# A minibinder against bacterial xylose isomerase

A tryptophan on a short helix marked this site on bacterial xylose isomerase, with a tyrosine and a phenylalanine on nearby loops. The binder was a helical protein of 64 residues. All structures and binding outcomes here came from computation, and none was checked by experiment.

Target: MQYSLCIGAYPGQDALYHLRKIKEHGFGGLELYAWWQLGDLSAFAREQEKIGAGIIATCTKEFNLVDPAKREDYLAGLRETIEACRVLGTRSIITQTGAVREGVPREEQRDAMVETLKRSAQLLEGTDLVLEVEPLNGLVDHPGHFLQASGESAEVIDRVGSDRVKLVFDVYHQQITEGNVIRNAVQYAPQINHYHIADNPGRKQPGTGELNYINILRAIRDTGFNGYVGLECGYTTDTDEALLRFKEEIASKV

Starting binder: NEIRDEFDHMEQYWDKFQLKAFMQNKLARLKKQLDENPDDEELREEYEEALELYEEFKEKYLEQ

Backbone model:
């Protein structure tokens, strides 16, 4: 498995700066949210080749899965994102669900989500792309977010029934939501295609909080996972110093 | 305008961590374009609008 960095690790710096730092530190690639901010994607792809590092994950342009009235916009945005990924050489598309709709039965919203994700899977047929739904904590960061628990998330993925639609397991979010992060990461490994890591409390780099990241990352490795684990966090020190310590004190022991 | 509409849309889905990264990248991109095209008045207005929005974001999410 490889490690990726998320945009924002170097505050005020652009995506190309991040790619150069990723190459310098030997990370696997960059994750960013808004691919539509990059300008001419073909020109960006040429810069990726020159640097020797690229964007390994980005987001859907739309995010609402719980409202059938938003479905066509979601699918249109996904078509745009698929084409962007083709140009950039990106393989992972991260998405989320939106907030619980007040006054609508939860099962009806879950059914709408499964239907939109099934149609998304059809758009992904014949590609090497995976659409990854990320459960998010509602206690601290995303009040009212629909999909929070890993168990319900895995059931949604199973109902979709496609190898093109999987989960992001964000250790930080799942620690806040339900704990048992090693147990859940192992139990739901068949439905997971991407991991995000940050420590808790504080959402800073691994080693600054209560999570035993050596044991967590060993458990993830031992599932046979060989994809990306993204550092989606702030940093308590200079970023270059923090990344060197992460490699020496945590990643080297996995 | 398009920058504010985009931010308001993303605000429905992204937390302050993701919004901060989005705004900082937008500003860096616009600043670079403006430096390369210093006489482009529309681009300057877009950059100034993005700066104003970022100040509002900081007040709402980072100074509270």
């Amino acid at each position: 498995m490889q490690y990726s960095l998320c945009i924002g690790a170097y505050p005020g710096q652009d995506a190309l700066y991040h790619l150069r730092k990723i190459k310098e530190h030997g990370f696997g690639g960059l994750e960013l949210y808004a691919w539509w901010q990059l300008g001419d994607l073909s020109a960006f792809a040429r810069e990726q080749e020159k640097i020797g590092a690229g964007i390994i994950a980005t987001c859907t342009k739309e995010f609402n899965l719980v409202d059938p009235a938003k479905r066509e916009d979601y699918l249109a945005g996904l078509r745009e994102t698929i084409e962007a990924c083709r140009v950039l050489g990106t393989r992972s598309i991260i998405t989320q669900t939106g907030a619980v709709r007040e006054g609508v039965p939860r099962e009806e919203q879950r059914d709408a989500m499964v239907e939109t994700l099934k149609r998304s899977a059809q758009l992904l047929e014949g590609t090497d792309l995976v659409l990854e739904v990320e459960p998010l904590n509602g206690l601290v960061d995303h009040p009212g977010h629909f999909l929070q628990a890993s168990g319900e998330s895995a059931e949604v993925i199973d109902r979709v029934g496609s190898d093109r639609v999987k989960l992001v397991f964000d250790v930080y979010h799942q620690q806040i939501t339900e704990g048992n992060v090693i147990r859940n990461a192992v139990q739901y490994a068949p439905q997971i295609n991407h991991y995000h890591i940050a420590d808790n409390p504080g959402r800073k780099q691994p080693g600054t909080g209560e999570l035993n990241y050596i044991n967590i990352l060993r458990a993830i490795r031992d599932t046979g996972f060989n994809g990306y684990v993204g550092l989606e966090c702030g940093y308590t020190t200079d970023t270059d110093e923090a990344l060197l310590r992460f490699k020496e004190e945590i990643a080297s022991k996995v | 305008n398009e920058i504010r509409d985009e931010f308001d849309h993303m605000e429905q889905y992204w937390d302050k961590f993701q919004l901060k990264a989005f705004m900082q990248n937008k500003l860096a991109r616009l600043k670079k374009q403006l430096d390369e095209n210093p006489d482009d008045e529309e681009l300057r207005e877009e950059y100034e609008e993005a700066l104003e929005l970022y100040e509002e974001f900081k007040e709402k999410y980072l100074e509270q």

The binder's first helix lay against the target's Trp36, Glu62 and Phe63. Its connecting loop reached the target's His142 and Arg203, and its second helix ran past target Tyr33, Gln37 and Asp14. This sequence was the first working design, and every change below was to the binder.

## The two helices

The variant with p.Phe22Pro, p.Lys26His, p.Arg29Gln and p.Lys32Asp was predicted to bind far less avidly than the working design. No reliable pose emerged. Phe22 had rested on target Ala34 and Gln37, and proline, lacking an amide hydrogen, may have disrupted the helix there.

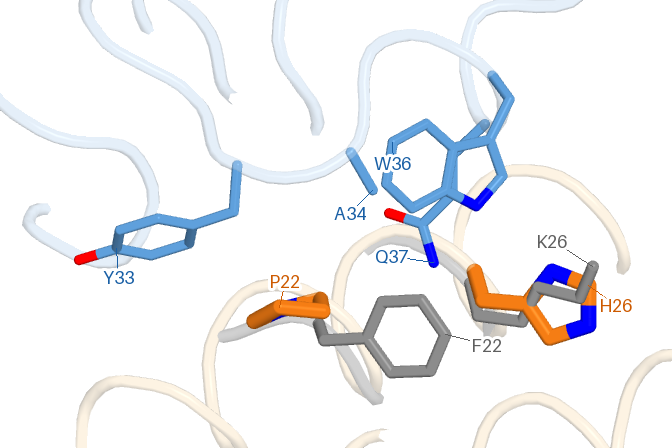
Changes p.Phe22Pro and p.Lys26His, overlaid on the earlier pose near target Ala34 and Gln37, with old side chains gray, new ones orange and target residues blue. Each close-up shows one of several predicted models, with close polar atoms joined by dashes; the text goes by what most predictions agree on, which may be fewer bonds.

The binder with p.Glu6Phe, p.Met10Phe and p.Ala28His was also expected to bind far less avidly. It could not be placed with confidence. Glu6 had hydrogen-bonded to target Trp36, which a phenylalanine side chain cannot do, and Met10 had packed against that same ring.

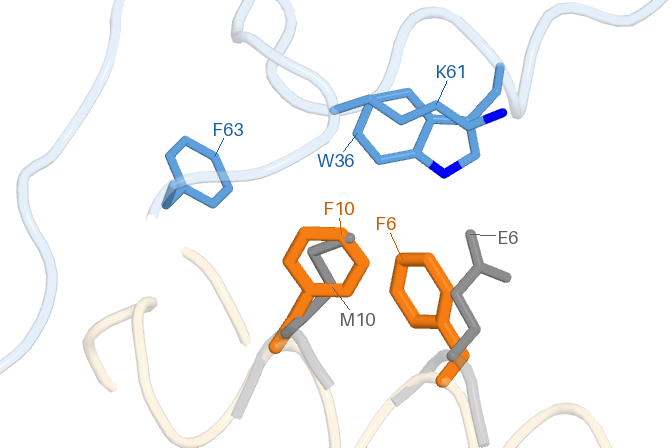
Changes p.Met10Phe and p.Glu6Phe near target Trp36 and Phe63.

Together, p.Glu6Ile, p.Phe17Tyr and p.Ala28Leu were highly detrimental to predicted binding. The pose was again uncertain. Isoleucine removed the acceptor for target Trp36, while tyrosine added a hydroxyl where Phe17 had fitted against target Arg203, Glu232 and Cys233. Either could have mattered.

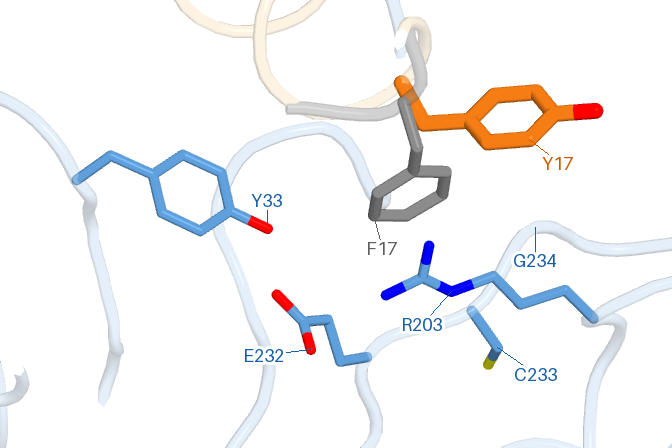
Change p.Phe17Tyr, overlaid on the earlier pose near target Arg203, Glu232 and Cys233.

Against the working design, the p.Tyr13Glu, p.Phe17Met and p.Ala28Glu variant was modelled as much the weaker binder. Glu13 hydrogen-bonded to target Asn64 but lacked the tyrosine's contacts with target Gln96, while Met17 kept the old partners. Binder Glu6 and Met10 both lost target Trp36, suggesting that the first helix had shifted.

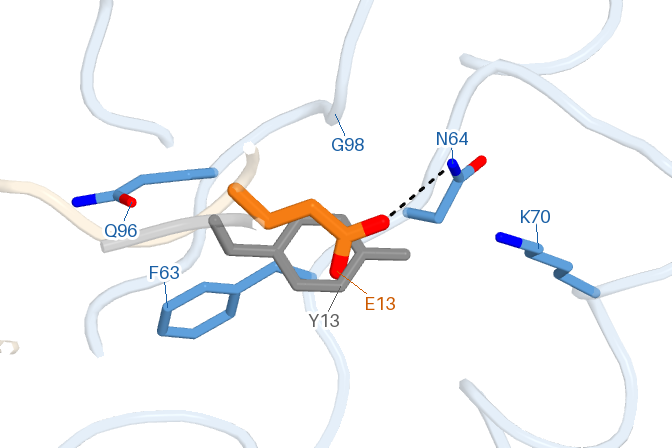
Change p.Tyr13Glu among target Phe63, Asn64, Gln96 and Gly98.

Honestly, p.Gln18Met with p.Asn25Ser and p.Asn37Asp looked like a wash in the prediction. Met18 lay on target Tyr33 as glutamine had. Ser25 gave up the hydrogen bond to target Gln37, but binder Lys26 settled against that residue, perhaps compensating. Binder position 37 made no lasting contact, and the working design stood.

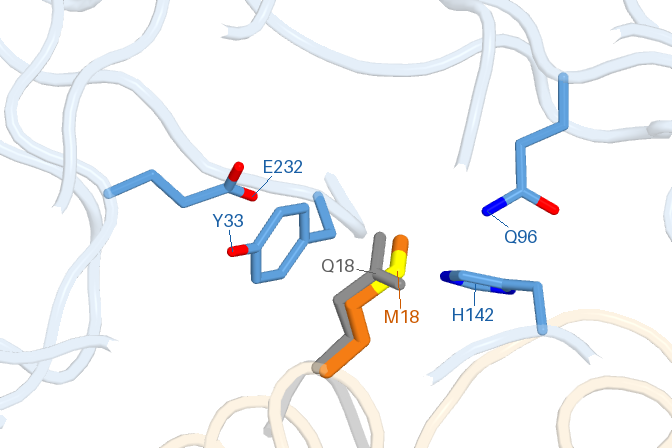
Change p.Gln18Met beside target Tyr33.

## Around the connecting loop

The p.Met10Phe, p.Gln18Phe and p.Ala21Gly variant was predicted to bind less avidly than the working design. Phe10 kept the methionine's partners, and Phe18 reached beyond target Tyr33 to Ile94, His196 and Glu232. Glycine, however, lost the alanine's packing on target Ile7 and Tyr33 and tends to loosen helices, which may have outweighed the added surface.

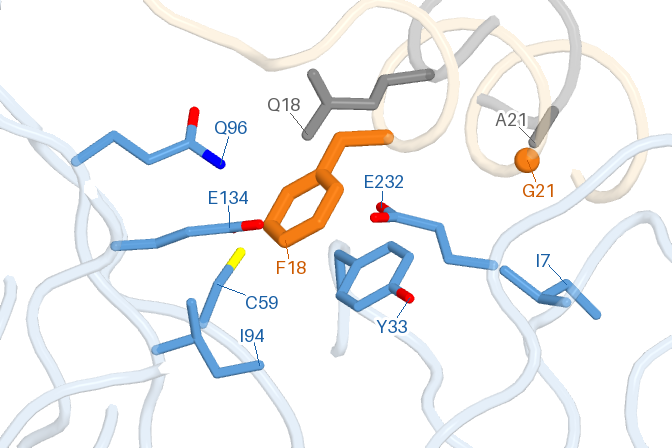
Changes p.Gln18Phe and p.Ala21Gly near target Ile7, Tyr33, Ile94 and Glu232.

With p.Tyr13Leu, p.Trp14Leu and p.Gln24Ile, the binder was expected to bind far less avidly. No dependable pose was found. Binder Tyr13 and Trp14 had both met target Phe63, with Trp14 also touching target Tyr33 and Trp36. Leucines may have covered this aromatic surface poorly.

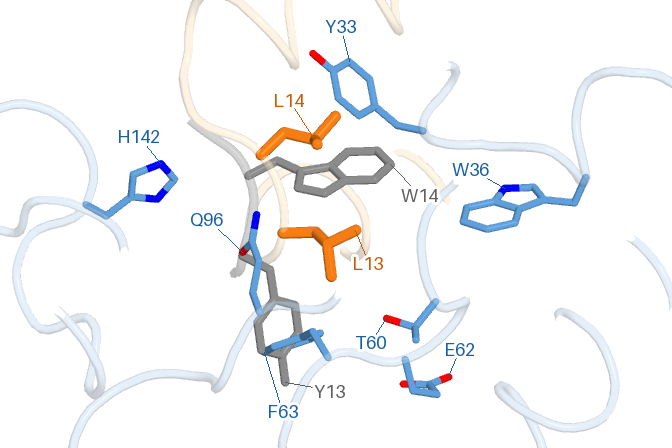
Changes p.Tyr13Leu and p.Trp14Leu near target Tyr33, Trp36 and Phe63.

For computed binding, p.His9Phe, p.Asp15Lys and p.Asn25Glu were severely detrimental. The model settled on no convincing pose. Asp15 had hydrogen-bonded to target His142 and formed a salt bridge with target Arg203, so reversing its charge was a plausible cause, though not an isolated one.

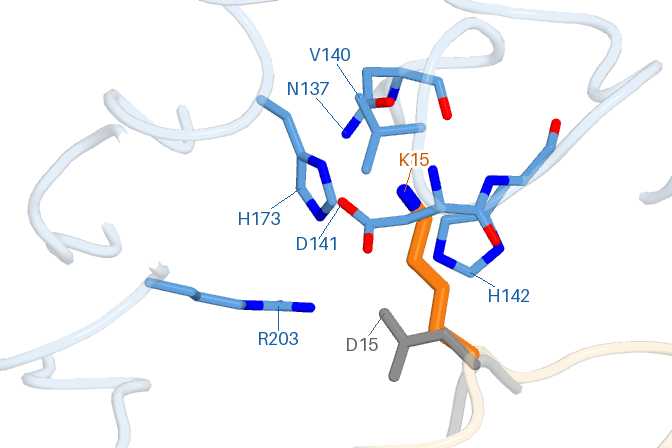
Change p.Asp15Lys, overlaid on the earlier pose near target Asp141, His142 and Arg203.

The variant carrying p.Glu6Asp, p.His9Lys and p.Trp14Phe was modelled as a stronger binder than the working design. Asp6 kept the bond to target Trp36. Where histidine had hydrogen-bonded to target Glu62, Lys9 formed a salt bridge and also reached the backbone of target Lys61. Phe14 left target Trp36 but held Tyr33 and Phe63. The credit could not be divided, and all three changes entered the working design.

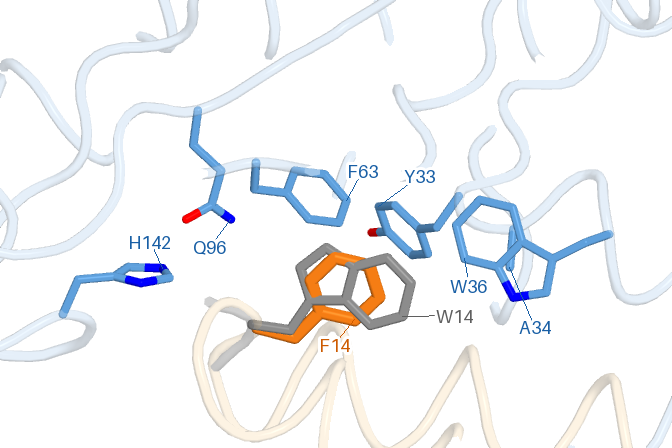
Change p.Trp14Phe among target Tyr33, Trp36 and Phe63.

The combination of p.Tyr13Gly, p.Phe22Asp and p.Arg29Tyr looked like a long step backward in the prediction. Its placement was unreliable. It removed rings that had lain on target Phe63 and Ala34, plus an arginine that had bonded to the target backbone at Gln37 and Leu38, so several losses could have contributed.

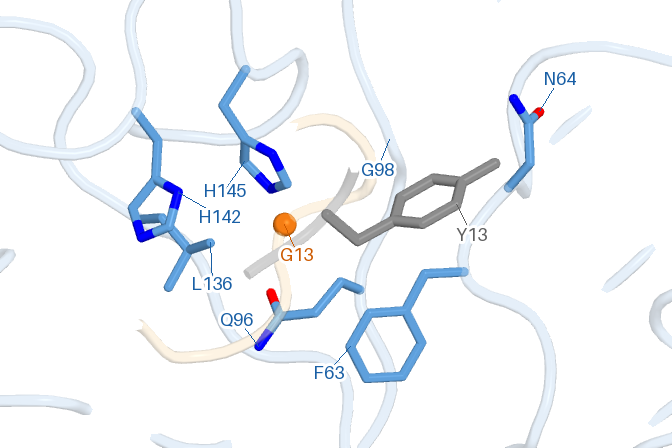
Change p.Tyr13Gly near target Phe63, Gln96 and Gly98.

## The Trp36 and Asp14 flanks

The p.Asp6Glu, p.Lys9Phe and p.Leu53Val variant was predicted to bind about as well as the working design. Glu6 still bonded to target Trp36, and binder position 53 stayed off the interface. Phe9 traded the lysine's polar contacts for packing on target Glu62 and Phe63, suggesting that the salt bridge was replaceable. These changes were not kept.

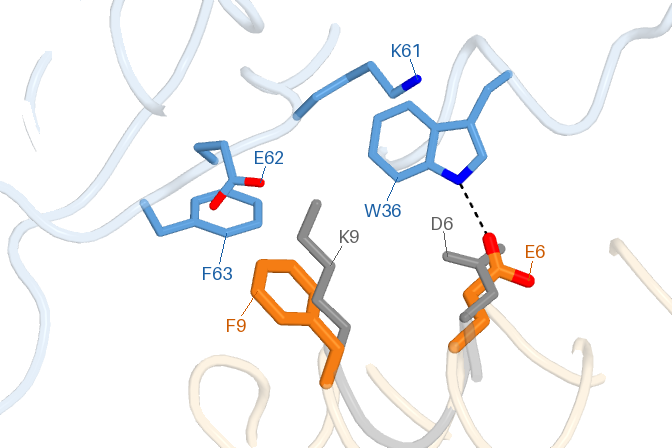
Changes p.Lys9Phe and p.Asp6Glu near target Trp36, Glu62 and Phe63.

The binder with p.Asp6Val, p.Gln18Met and p.Ala28Ile was expected to bind less avidly. Met18 stayed on target Tyr33, and Ile28 added target Gly12 to the alanine's contacts with Gln13 and Asp14. Val6 lost target Trp36 altogether, a likely cost, although binder Gln24 also left target Pro11.

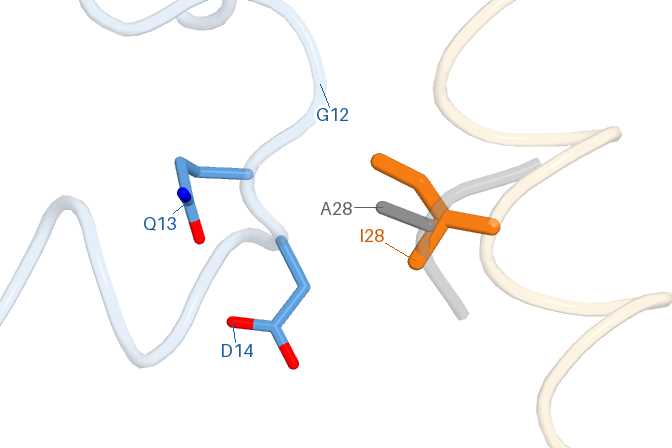
Change p.Ala28Ile against target Gly12, Gln13 and Asp14.

Taken together, p.Asn1Ser, p.Arg29Thr and p.Gln33Phe were beneficial for predicted binding. The contacts did not explain this well. Thr29 surrendered the arginine's bonds to the target backbone, Phe33 only grazed target Leu38, and Ser1 made no steady contact, though binder Lys26 now leaned on target Gln37. This became the working design.

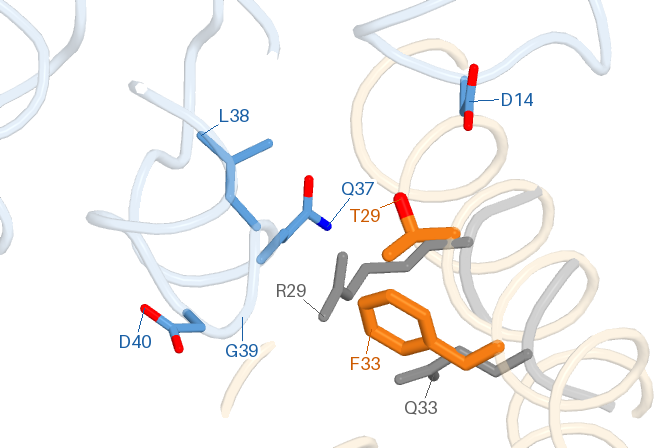
Changes p.Arg29Thr and p.Gln33Phe near target Asp14, Gln37 and Leu38.

## The second helix and its approach to Tyr33

Relative to that design, the p.Gln18Tyr, p.Gln24Met and p.Asn25Asp variant was modelled as far weaker. Tyr18 remained on target Tyr33, but binder Phe14 and Ala21 lost it, and Met24 scarcely reached target Pro11. Asp25 lost the asparagine's hydrogen bonds to target Ala15 and Gln37, perhaps leaving a poorly satisfied charge against target Ile7.

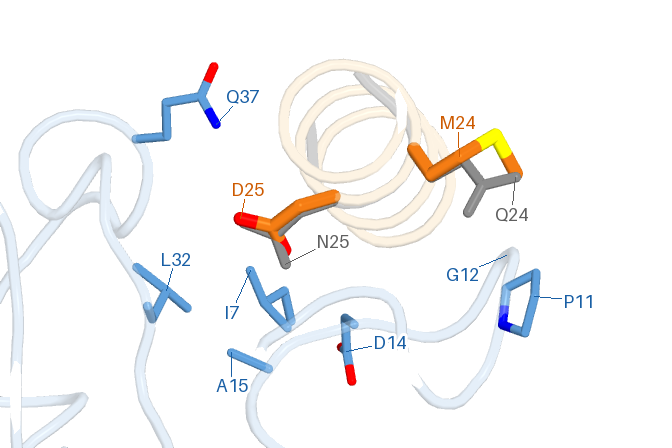
Changes p.Asn25Asp and p.Gln24Met near target Ile7, Pro11, Ala15 and Gln37.

The variant with p.Phe22Ile, p.Asn25Met, p.Lys26Gln and p.Lys32Arg looked like an improvement in the prediction. Met25 exchanged hydrogen bonds for packing across target Ile7, Leu32, Gln37 and Leu38, a largely greasy patch suited to a flexible nonpolar chain. Ile22 met target Tyr33 instead of Ala34 and Gln37, while Gln26 stayed on target Gln37. Arg32 made a salt bridge with target Asp14, which lysine had only brushed. All four were carried forward, their separate shares unknown.

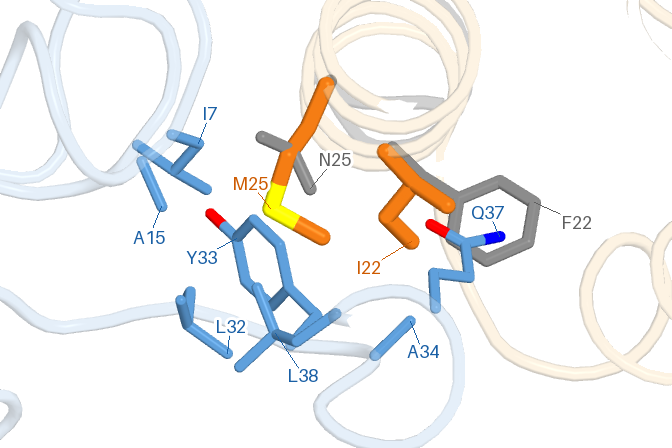
Changes p.Asn25Met and p.Phe22Ile among target Ile7, Leu32, Tyr33, Gln37 and Leu38.

The p.Asp6Gln, p.Ile22Leu and p.Ala28Tyr variant was predicted to bind less avidly than this working design. Leu22 kept target Tyr33, but Gln6 lost the bond to target Trp36. Tyr28 lay on target Gly12 and Asp14 and may have crowded binder Gln24, which lost its packing on target Pro11 and Gly12.

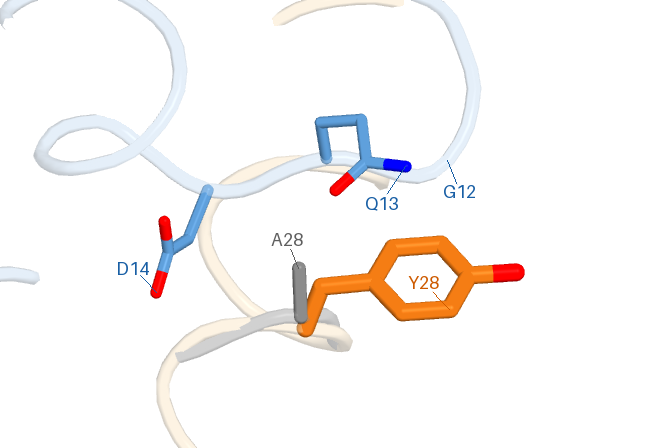
Change p.Ala28Tyr against target Gly12, Gln13 and Asp14.

With p.Gln18Asn, p.Gln24Met, p.Ala28Leu and p.Thr29Ser, the binder was likewise expected to bind less avidly. The shorter Asn18 hydrogen-bonded to target Tyr33 rather than Glu232, and Met24 lost target Pro11 and the bond to the Gly12 backbone. Leu28 kept the alanine's partners. Ser29 gained a bond to the target's Gln37 backbone, apparently too little to compensate.

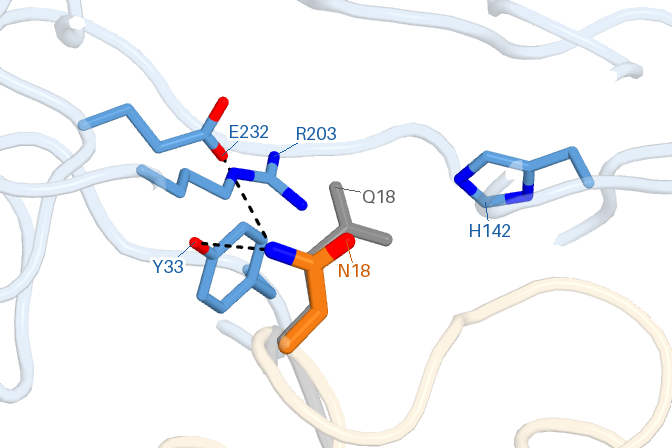
Change p.Gln18Asn near target Tyr33 and Glu232.

For computed binding, p.Tyr13Pro, p.Asp15Glu, p.Gln18Asp and p.Gln26Phe were strongly detrimental. Pro13 kept target Phe63 but lost the tyrosine's packing on Asn64, Gln96 and Gly98. Glu15 retained the salt bridge to target Arg203 without the hydrogen bond to His142. Asp18 put a negative charge beside target Glu232, probably adding repulsion, while Phe26 stayed on target Gln37.

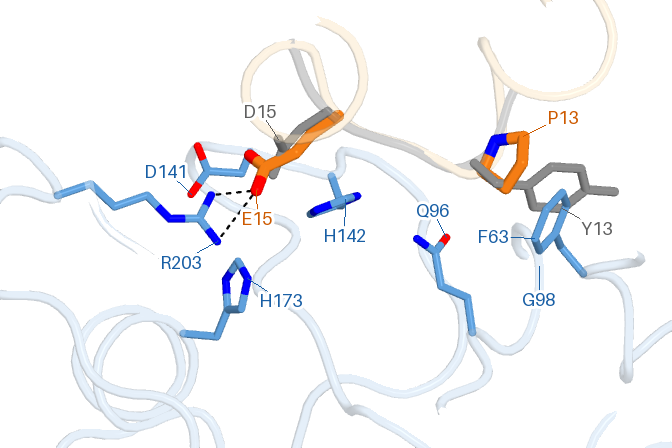
Changes p.Asp15Glu and p.Tyr13Pro near target Phe63, Gln96, His142 and Arg203.

## The whole interface

The best design was the one that had gained p.Phe22Ile, p.Asn25Met, p.Lys26Gln and p.Lys32Arg. It also carried p.Asn1Ser, p.Glu6Asp, p.His9Lys, p.Trp14Phe, p.Arg29Thr and p.Gln33Phe. Its modelled interface was confident, and it was predicted to bind far better than the start.

Final binder: SEIRDDFDKMEQYFDKFQLKAIMQMQLATLKRFLDENPDDEELREEYEEALELYEEFKEKYLEQ

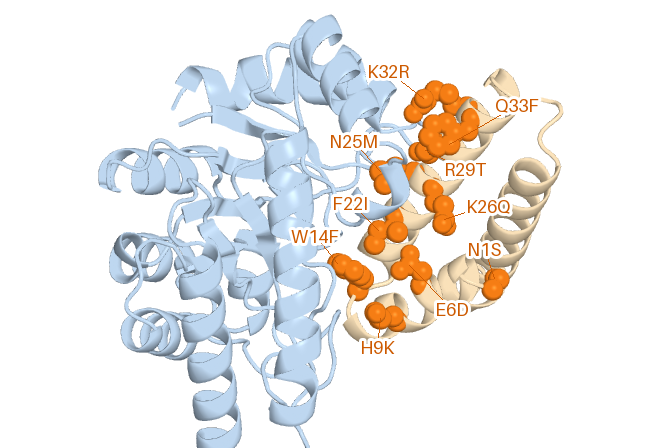
The final complex, with the target pale blue, the binder pale orange and side chains differing from the start as orange spheres.

Changes always came in groups, so each preference was an inference. On the binder's first helix and loop, the predictions favored an acid at position 6 for target Trp36, Met10 beside it, and aromatic rings at 13 and 14 around target Phe63. They also favored Asp15 for target His142 and Arg203, while position 9 accepted lysine or phenylalanine against target Glu62.

Along the second helix, they favored Phe17 against target Arg203 and Cys233, Gln18 reaching target Glu232, and Gln24 at target Pro11 and Gly12. Nonpolar Ala21, Ile22 and Met25 covered the target's Ile7, Tyr33 and Leu38, with a small Ala28 and a basic Arg32 facing target Asp14.

The predictions argued against nonpolar residues at binder position 6, loss of the ring at 13, replacement of Asp15, acids at 18 or 25, bulk at 28, and proline or glycine within the contacting helices.